The target is the ParB N-terminal domain-containing protein from Vibrio parahaemolyticus.

Target sequence: MMKHYTLEQIDPRQLVLDERFQSRQTQLIGNKADRAASINSRQRQLKNILTSIENGNGIREPIEAYEIYGELYVVSGFHRTEACHVFLKDNPSKVLSVPVKVYRGYTEAEAYLDSLTKNIEHRTRYSLRSV

Starting antibody Fv, with heavy and light chains each numbered sequentially: VH: DVQLQESGPSLVKPSQTLSLTCSVTGDSFAVNRGSWIRKFPGNRLEYMGYVDNGGITYYNPSLKSRISITRDTSKNQYYLDLNSVTTEDTATYYCANGAGIYWGQGTLVTVSA VL: DIVLTQSPATLSVTPGNSVSLSCRASQSISNKLHWYQQKSHESPRLLIKYASTLESGIPSRFRGRGRGTRFRLSINSVETEDFGMYFCQQSLRLPRTFGGGTKLEIK

Backbone model:
Amino acid sequence: MMKHYTLEQIDPRQLVLDERFQSRQTQLIGNKADRAASINSRQRQLKNILTSIENGNGIREPIEAYEIYGELYVVSGFHRTEACHVFLKDNPSKVLSVPVKVYRGYTEAEAYLDSLTKNIEHRTRYSLRSV
Amino acid sequence: DVQLQESGPSLVKPSQTLSLTCSVTGDSFAVNRGSWIRKFPGNRLEYMGYVDNGGITYYNPSLKSRISITRDTSKNQYYLDLNSVTTEDTATYYCANGAGIYWGQGTLVTVSA
Amino acid sequence: DIVLTQSPATLSVTPGNSVSLSCRASQSISNKLHWYQQKSHESPRLLIKYASTLESGIPSRFRGRGRGTRFRLSINSVETEDFGMYFCQQSLRLPRTFGGGTKLEIK
């Protein structure tokens, strides 16, 4: 049964990054990788996304977020959101809107379970790449 | 259920730092992003800024570098520090969740010599 | 900053009559406009989110409409508990900004 969402254009500053929805991804990177290498890889990813934004290409793949207590919690697209936050902090006069799949009327538990499903898929692809 | 409550001094002298605490009880998802809003005499509301669970902050540029918002997750609290206050900072201060659904009762802070 | 202009500043009404309050944005804010009620000595209370969505627990006599730059809050058959201040607030851009308010008072 597919969940219902709306595709919306959202100022990325309105998107909430919460480690509870990111914990499996963080554990994969932070706990088992060389911290220096992990930091450098993250910085390169952020630079690539920032360059795309600066060139006017924006964010192509929608971020996914759940509305919980009126806030939009990201469950997919953490790095894209983080890059947008960095860009807007460095460019406070600019307006940026990104495509977001917004899920409303779901519980915190449903959002958390969905985040685990998405993180497992990313973790599986990452593990296969490493083999 | 979620409850927010402001605490701190009701009177602050000019040039001092106004420091307030927001105490949160209930579901931590409700206040992942803790915000501060103030209401001046004459019913003008100003959004001051927020801090999220990861310590990421946003501050209204109108407050420049005078504002700091921090949190202590172990105490389920977040804080407002407003430096170098003047009488123009006299207002009722509210803490609220990021969406503006849950608000504290508000605390009047008067800045006076 | 996005400026929200509310009108009228004061609206006098006899209970049982219907009213409409206006909020105008200085630039398009899509549907990112929210309405709050604040009674004397109380905290703001969210009534309407995203221009037209009623917050849980809010009576159905409250209705919101609008998109872009022009928004209205309607109250059908005003009740005595409805008197107080009404603020619009936009959430498209930071800082979030509030309108100057409309005071709803008994005629």

All structures here are modeled, and every verdict on binding is a prediction drawn from them rather than a measurement.

The first mutant is light L92K, in CDR-L3. The starting design cannot be placed reliably on the target, so the leucine has no known partners. With the start as the baseline, L92K leaves predicted affinity about where it was. The lysine version has no reliable placement either, which tells us little about this position, and the start remains the running best.

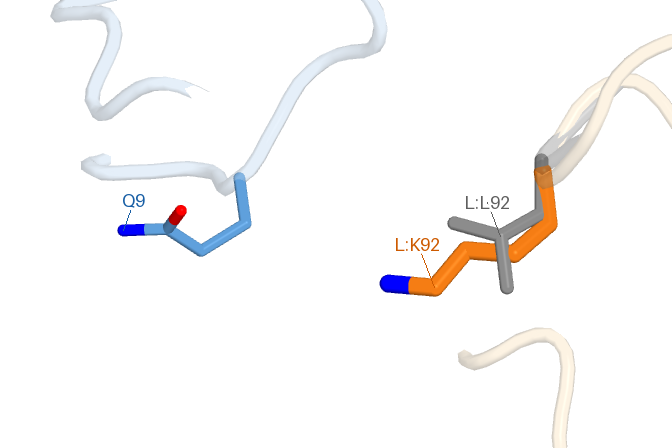
Light L92K near target Q9, with the old binder laid onto the new pose; in close-ups the old side chain is gray, the new one orange and target residues blue. These views use one predicted model apiece and draw its polar contacts as dashes; a bond that most other predictions lack is treated as absent in the text.

Heavy I101F changes a CDR-H3 isoleucine that likewise has no assignable contacts. The model estimates that it greatly boosts binding. There is now a credible complex, with F101 resting against target Y69 and G70. A flat aromatic ring probably suits this loop, where glycine leaves the backbone exposed beside a tyrosine. This mutant becomes the running best.

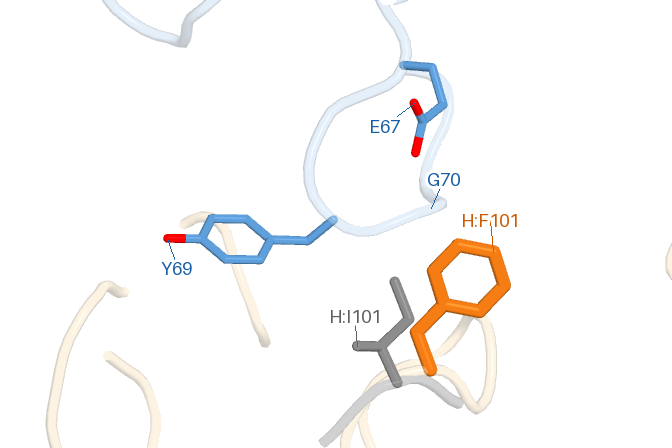
Heavy I101F with target E67, Y69 and G70.

Next come heavy F29R, heavy Y102H and light K49N together. Heavy F29, in CDR-H1, sits among target R20, F21, Y69, Y73 and E108, with a backbone hydrogen bond to Y73. Heavy Y102 leans on Y69, and light K49, in the framework, just grazes E67. The predicted verdict is strongly destabilizing, and the complex no longer holds a dependable pose. Putting a charge into the largely aromatic site around F29 is a plausible cause, but the three effects cannot be separated.

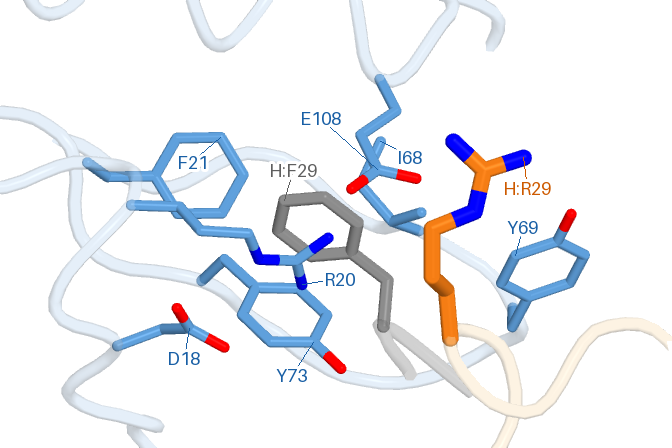
Heavy F29R with target D18, R20, F21, I68, Y69, Y73 and E108.

Heavy F29I changes that same phenylalanine alone, amid target R20, F21, Y69, Y73 and E108. In this mutant, binding is expected to be weaker than in the running best. Isoleucine keeps the same neighbors and the backbone bond to Y73, so the contacts alone do not explain the drop. Presumably a smaller, branched side chain fits among the target's rings less well than another ring does.

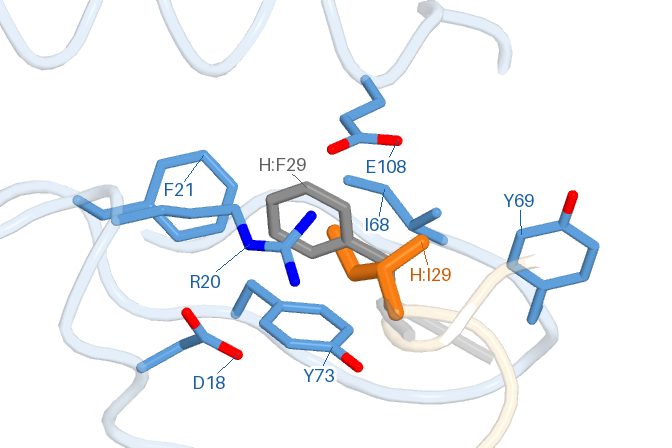
Heavy F29I with target D18, R20, F21, I68, Y69, Y73 and E108.

Heavy F101Q replaces the ring lying on target Y69 and G70. Against the running best, it sharply lowers predicted affinity. Glutamine still touches Y69 and hydrogen-bonds to the G70 backbone, and heavy N32 picks up target D18. However, heavy R33 loses V16, light Y50 loses E67, and light R96 loses its hydrogen bond to Q14. The ring seems to help seat the whole interface, which a new polar bond does not make up for.

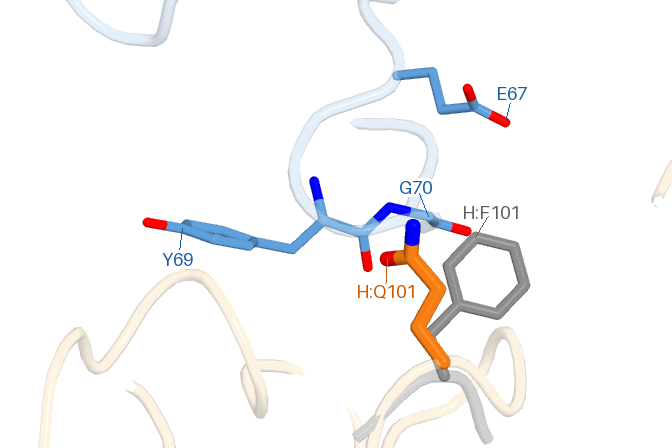
Heavy F101Q with target E67, Y69 and G70.

Another mutant combines heavy Y102Q, light S91L and light L94G. Heavy Y102 contacts target Y69, while in CDR-L3 the S91 backbone bonds to Q14 and L94 lies against R13 and Q14. The model estimates that the combination severely diminishes binding. No trustworthy pose remains. Removing packing surface from both chains at once may be too much, though no single substitution can be blamed.

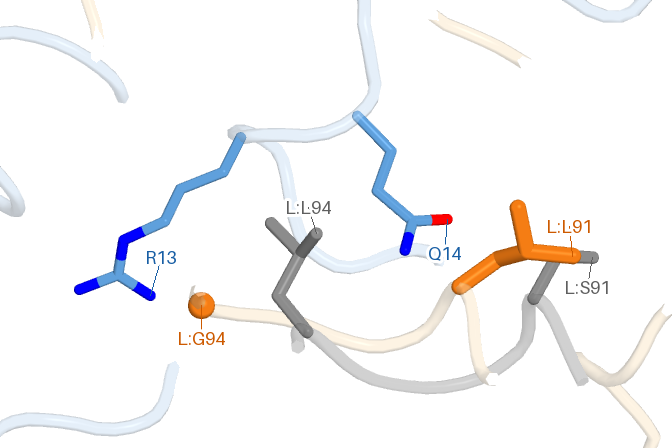
Light L94G and S91L with target R13 and Q14.

Heavy A99V, heavy F101Y and light Y50E also arrive together. Heavy A99 touches target G70 and E71 and bonds to E71 through its backbone, F101 covers Y69 and G70, and light Y50, in CDR-L2, rests on E67 and R104. The computed verdict is destabilizing. V99 and Y101 keep their predecessors' contacts. Light E50 forms a salt bridge with R104 but gives up the packing, and the light R96 bond to Q14 disappears. An acid near target E67 may be a poor trade for a ring, although the added bulk at heavy 99 or 101 could also matter.

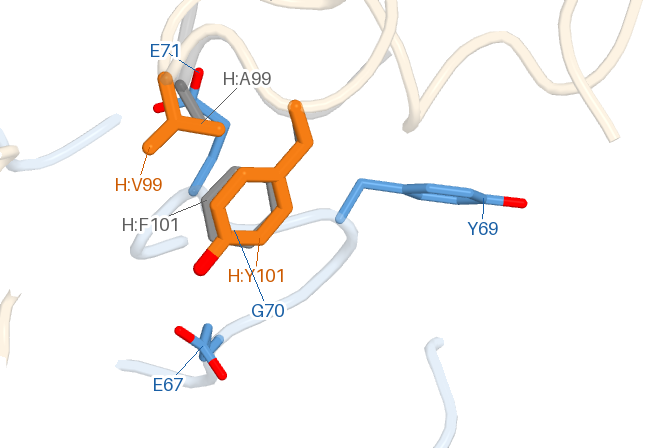
Heavy A99V and F101Y with target E67, Y69, G70 and E71.

Light R93S shortens a CDR-L3 residue that only brushes target Q14. In this mutant, predicted binding is about as strong as in the running best. Serine brushes Q14 too, suggesting that the side chain contributes little in this design. The arginine stays.

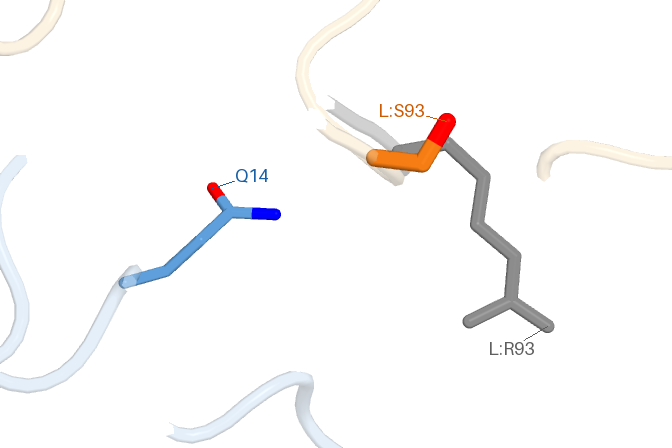
Light R93S with target Q14.

Heavy R33N changes a CDR-H1 arginine that hydrogen-bonds to the backbone of target R13 and L15 and packs against Q14 and V16. Relative to the running best, it raises predicted affinity. Asparagine takes different partners, bonding to E71 and Y73. Heavy V2 now reaches Y69, the S28 backbone bonds to R20, and F29 touches I68, while F29 loses its backbone bond to Y73 and N32 loses its packing on V16 and Y73. A smaller, neutral side chain may let the loop settle better than a long cation reaching toward target R13. This mutant is the new running best.

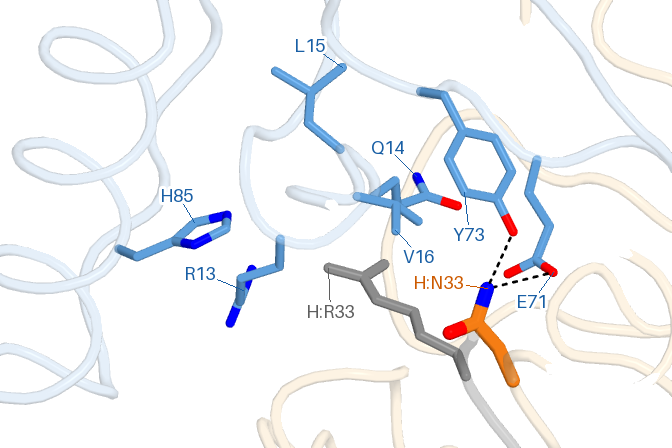
Heavy R33N with target R13, Q14, L15, V16, E71, Y73 and H85.

Light L94M swaps the leucine that lies against target R13 and Q14. The model estimates that it diminishes binding. Methionine keeps both partners and adds D11, and light R93 gains V95, so the contacts give no obvious reason. The cost of ordering a more flexible side chain is one possibility.

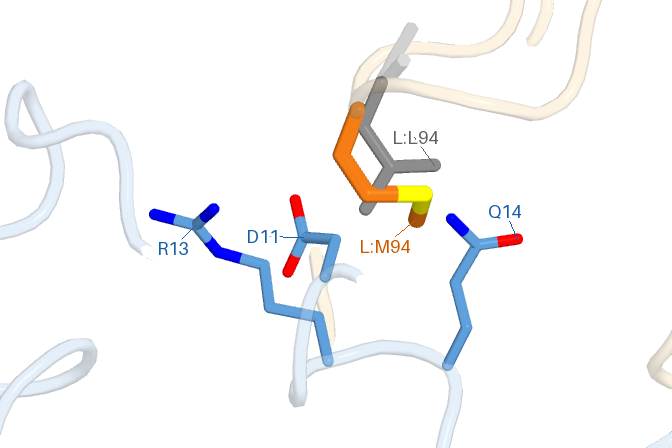
Light L94M with target D11, R13 and Q14.

The next mutant brings heavy N33Q, light S91V and light L92I. Heavy N33 bonds to target E71 and Y73, the light S91 backbone bonds to Q14, and light L92 has only glancing contact with Q9 and Q14. The predicted verdict is stabilizing, and all three are carried forward.

Q33 spans two target segments, bonding to the R13 backbone, packing on Q14 and V16, and bonding to E71 through its own backbone. Light V91 keeps the backbone bond to Q14, and I92 adds another. Heavy F29 regains its bond to Y73. Heavy N32 gains V16 packing and a backbone bond to E71 but loses bonds to R20 and Y73, and heavy N53 loses one to L17. Glutamine's reach and a firmer hold on Q14 could both help, so the credit belongs to the set.

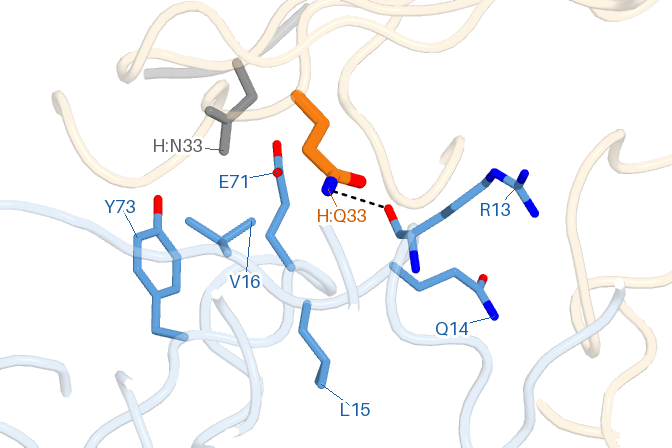
Heavy N33Q with target R13, Q14, L15, V16, E71 and Y73.

Heavy Q33R puts the original arginine back in place of the glutamine linking target R13, Q14 and V16 to E71. In this mutant, binding is expected to be far weaker than in the running best. Arginine recovers its old contacts along R13 to V16, but the backbone bonds from heavy 32 and 33 to E71 vanish, even as heavy A99 gains one. Light Y50 also loses its packing on E67, and light R93 on D11. Arginine has now trailed an amide in two backgrounds, probably because its size or charge shifts the loop.

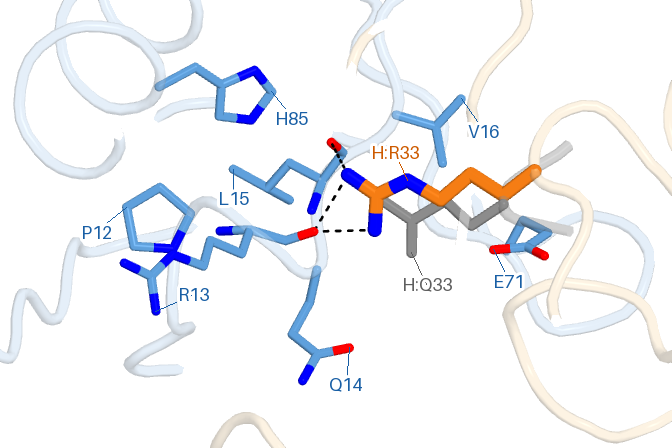
Heavy Q33R with target P12, R13, Q14, L15, V16, E71 and H85.

Heavy N97W replaces a CDR-H3 asparagine that hydrogen-bonds to the backbone of target Y69. With the running best as the baseline, predicted affinity falls steeply, and the binder has no convincing placement. Tryptophan is likely too bulky to sit so close to the target backbone and keep that bond.

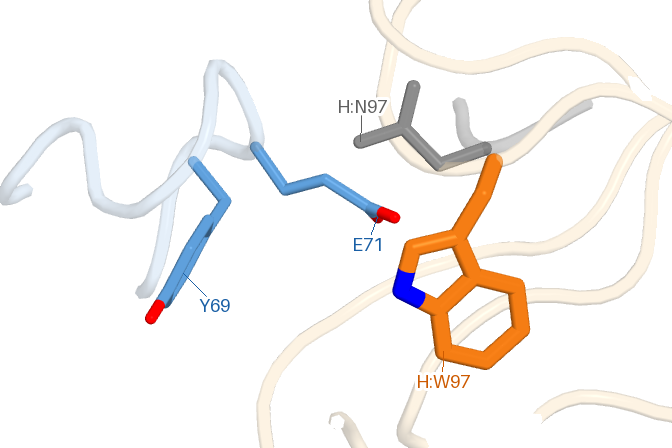
Heavy N97W with target Y69 and E71, the mutant laid onto the earlier design's pose.

Heavy N32D alters a CDR-H1 residue that packs on target V16 and Y73, hydrogen-bonds to D18, and bonds to E71 through its backbone. The model estimates that it drastically diminishes binding, and the pose becomes uncertain. Aspartate has nearly the same shape, but it removes the amide donor and puts a negative charge near D18 and E71, so repulsion is the likely cause.

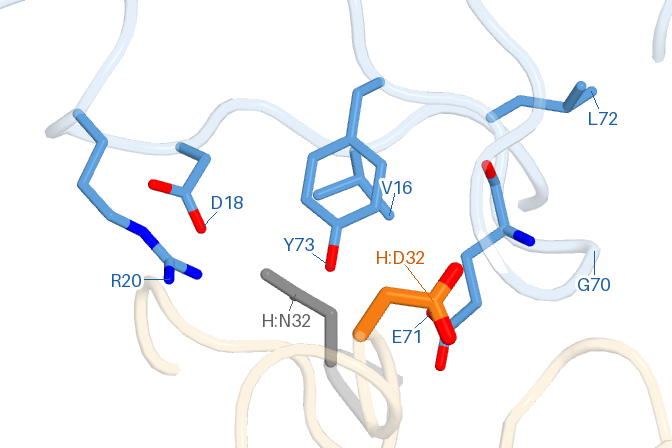
Heavy N32D with target V16, D18, R20, G70, E71, L72 and Y73, the mutant laid onto the earlier design's pose.

Heavy S28M changes a CDR-H1 serine that bonds to target R20 through both its side chain and its backbone. The computed verdict is strongly destabilizing. Methionine makes no persistent contact with the target, heavy V2 loses Y69, and light R93 loses D11 and V95. The small hydroxyl appears to anchor this edge in a way that a long nonpolar side chain cannot.

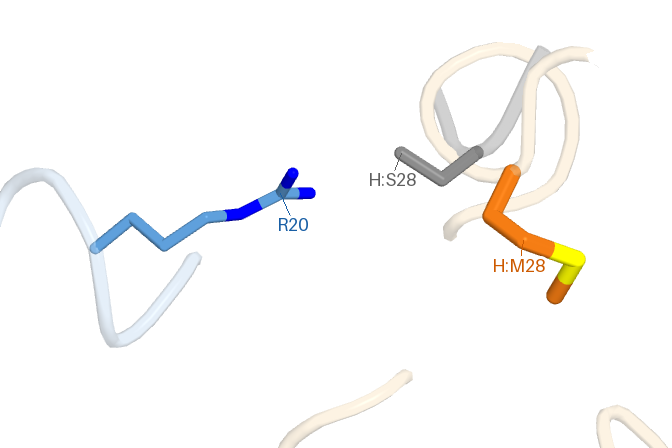
Heavy S28M with target R20.

The best design overall carries heavy R33Q and I101F with light S91V and L92I. It has a confidently modeled interface and is predicted to bind far better than the start.

Final sequence: VH: DVQLQESGPSLVKPSQTLSLTCSVTGDSFAVNQGSWIRKFPGNRLEYMGYVDNGGITYYNPSLKSRISITRDTSKNQYYLDLNSVTTEDTATYYCANGAGFYWGQGTLVTVSA VL: DIVLTQSPATLSVTPGNSVSLSCRASQSISNKLHWYQQKSHESPRLLIKYASTLESGIPSRFRGRGRGTRFRLSINSVETEDFGMYFCQQVIRLPRTFGGGTKLEIK

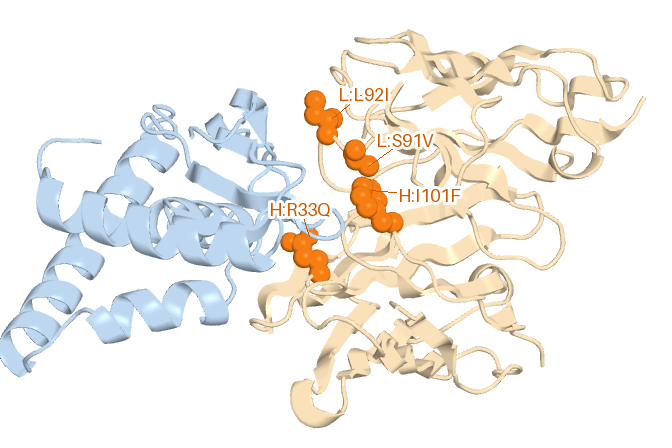
The whole final complex, with the target pale blue, the binder pale orange and side chains that differ from the start as orange spheres.

For this target, the predictions favor aromatic packing around Y69, with phenylalanine at heavy 101 over Y69 and G70 and another at heavy 29 beside F21 and Y73. Around those rings they favor neutral polar residues: serine at heavy 28 for target R20, asparagine at heavy 32 for D18, asparagine at heavy 97 for the Y69 backbone, and glutamine at heavy 33 between R13 and E71. The light chain holds target Q14 through the backbone of V91 and I92 and through R96, with leucine preferred to methionine at light 94. Tyrosines at heavy 102 and light 50 look worth keeping, though they were changed only in combinations.

The predictions argue against replacing either phenylalanine with a nonaromatic residue, and against an acid at heavy 32, arginine at heavy 33, or bulk at heavy 28 or 97. They also discourage trading ring packing for an extra hydrogen bond or salt bridge, since the mutants that did so fared worse.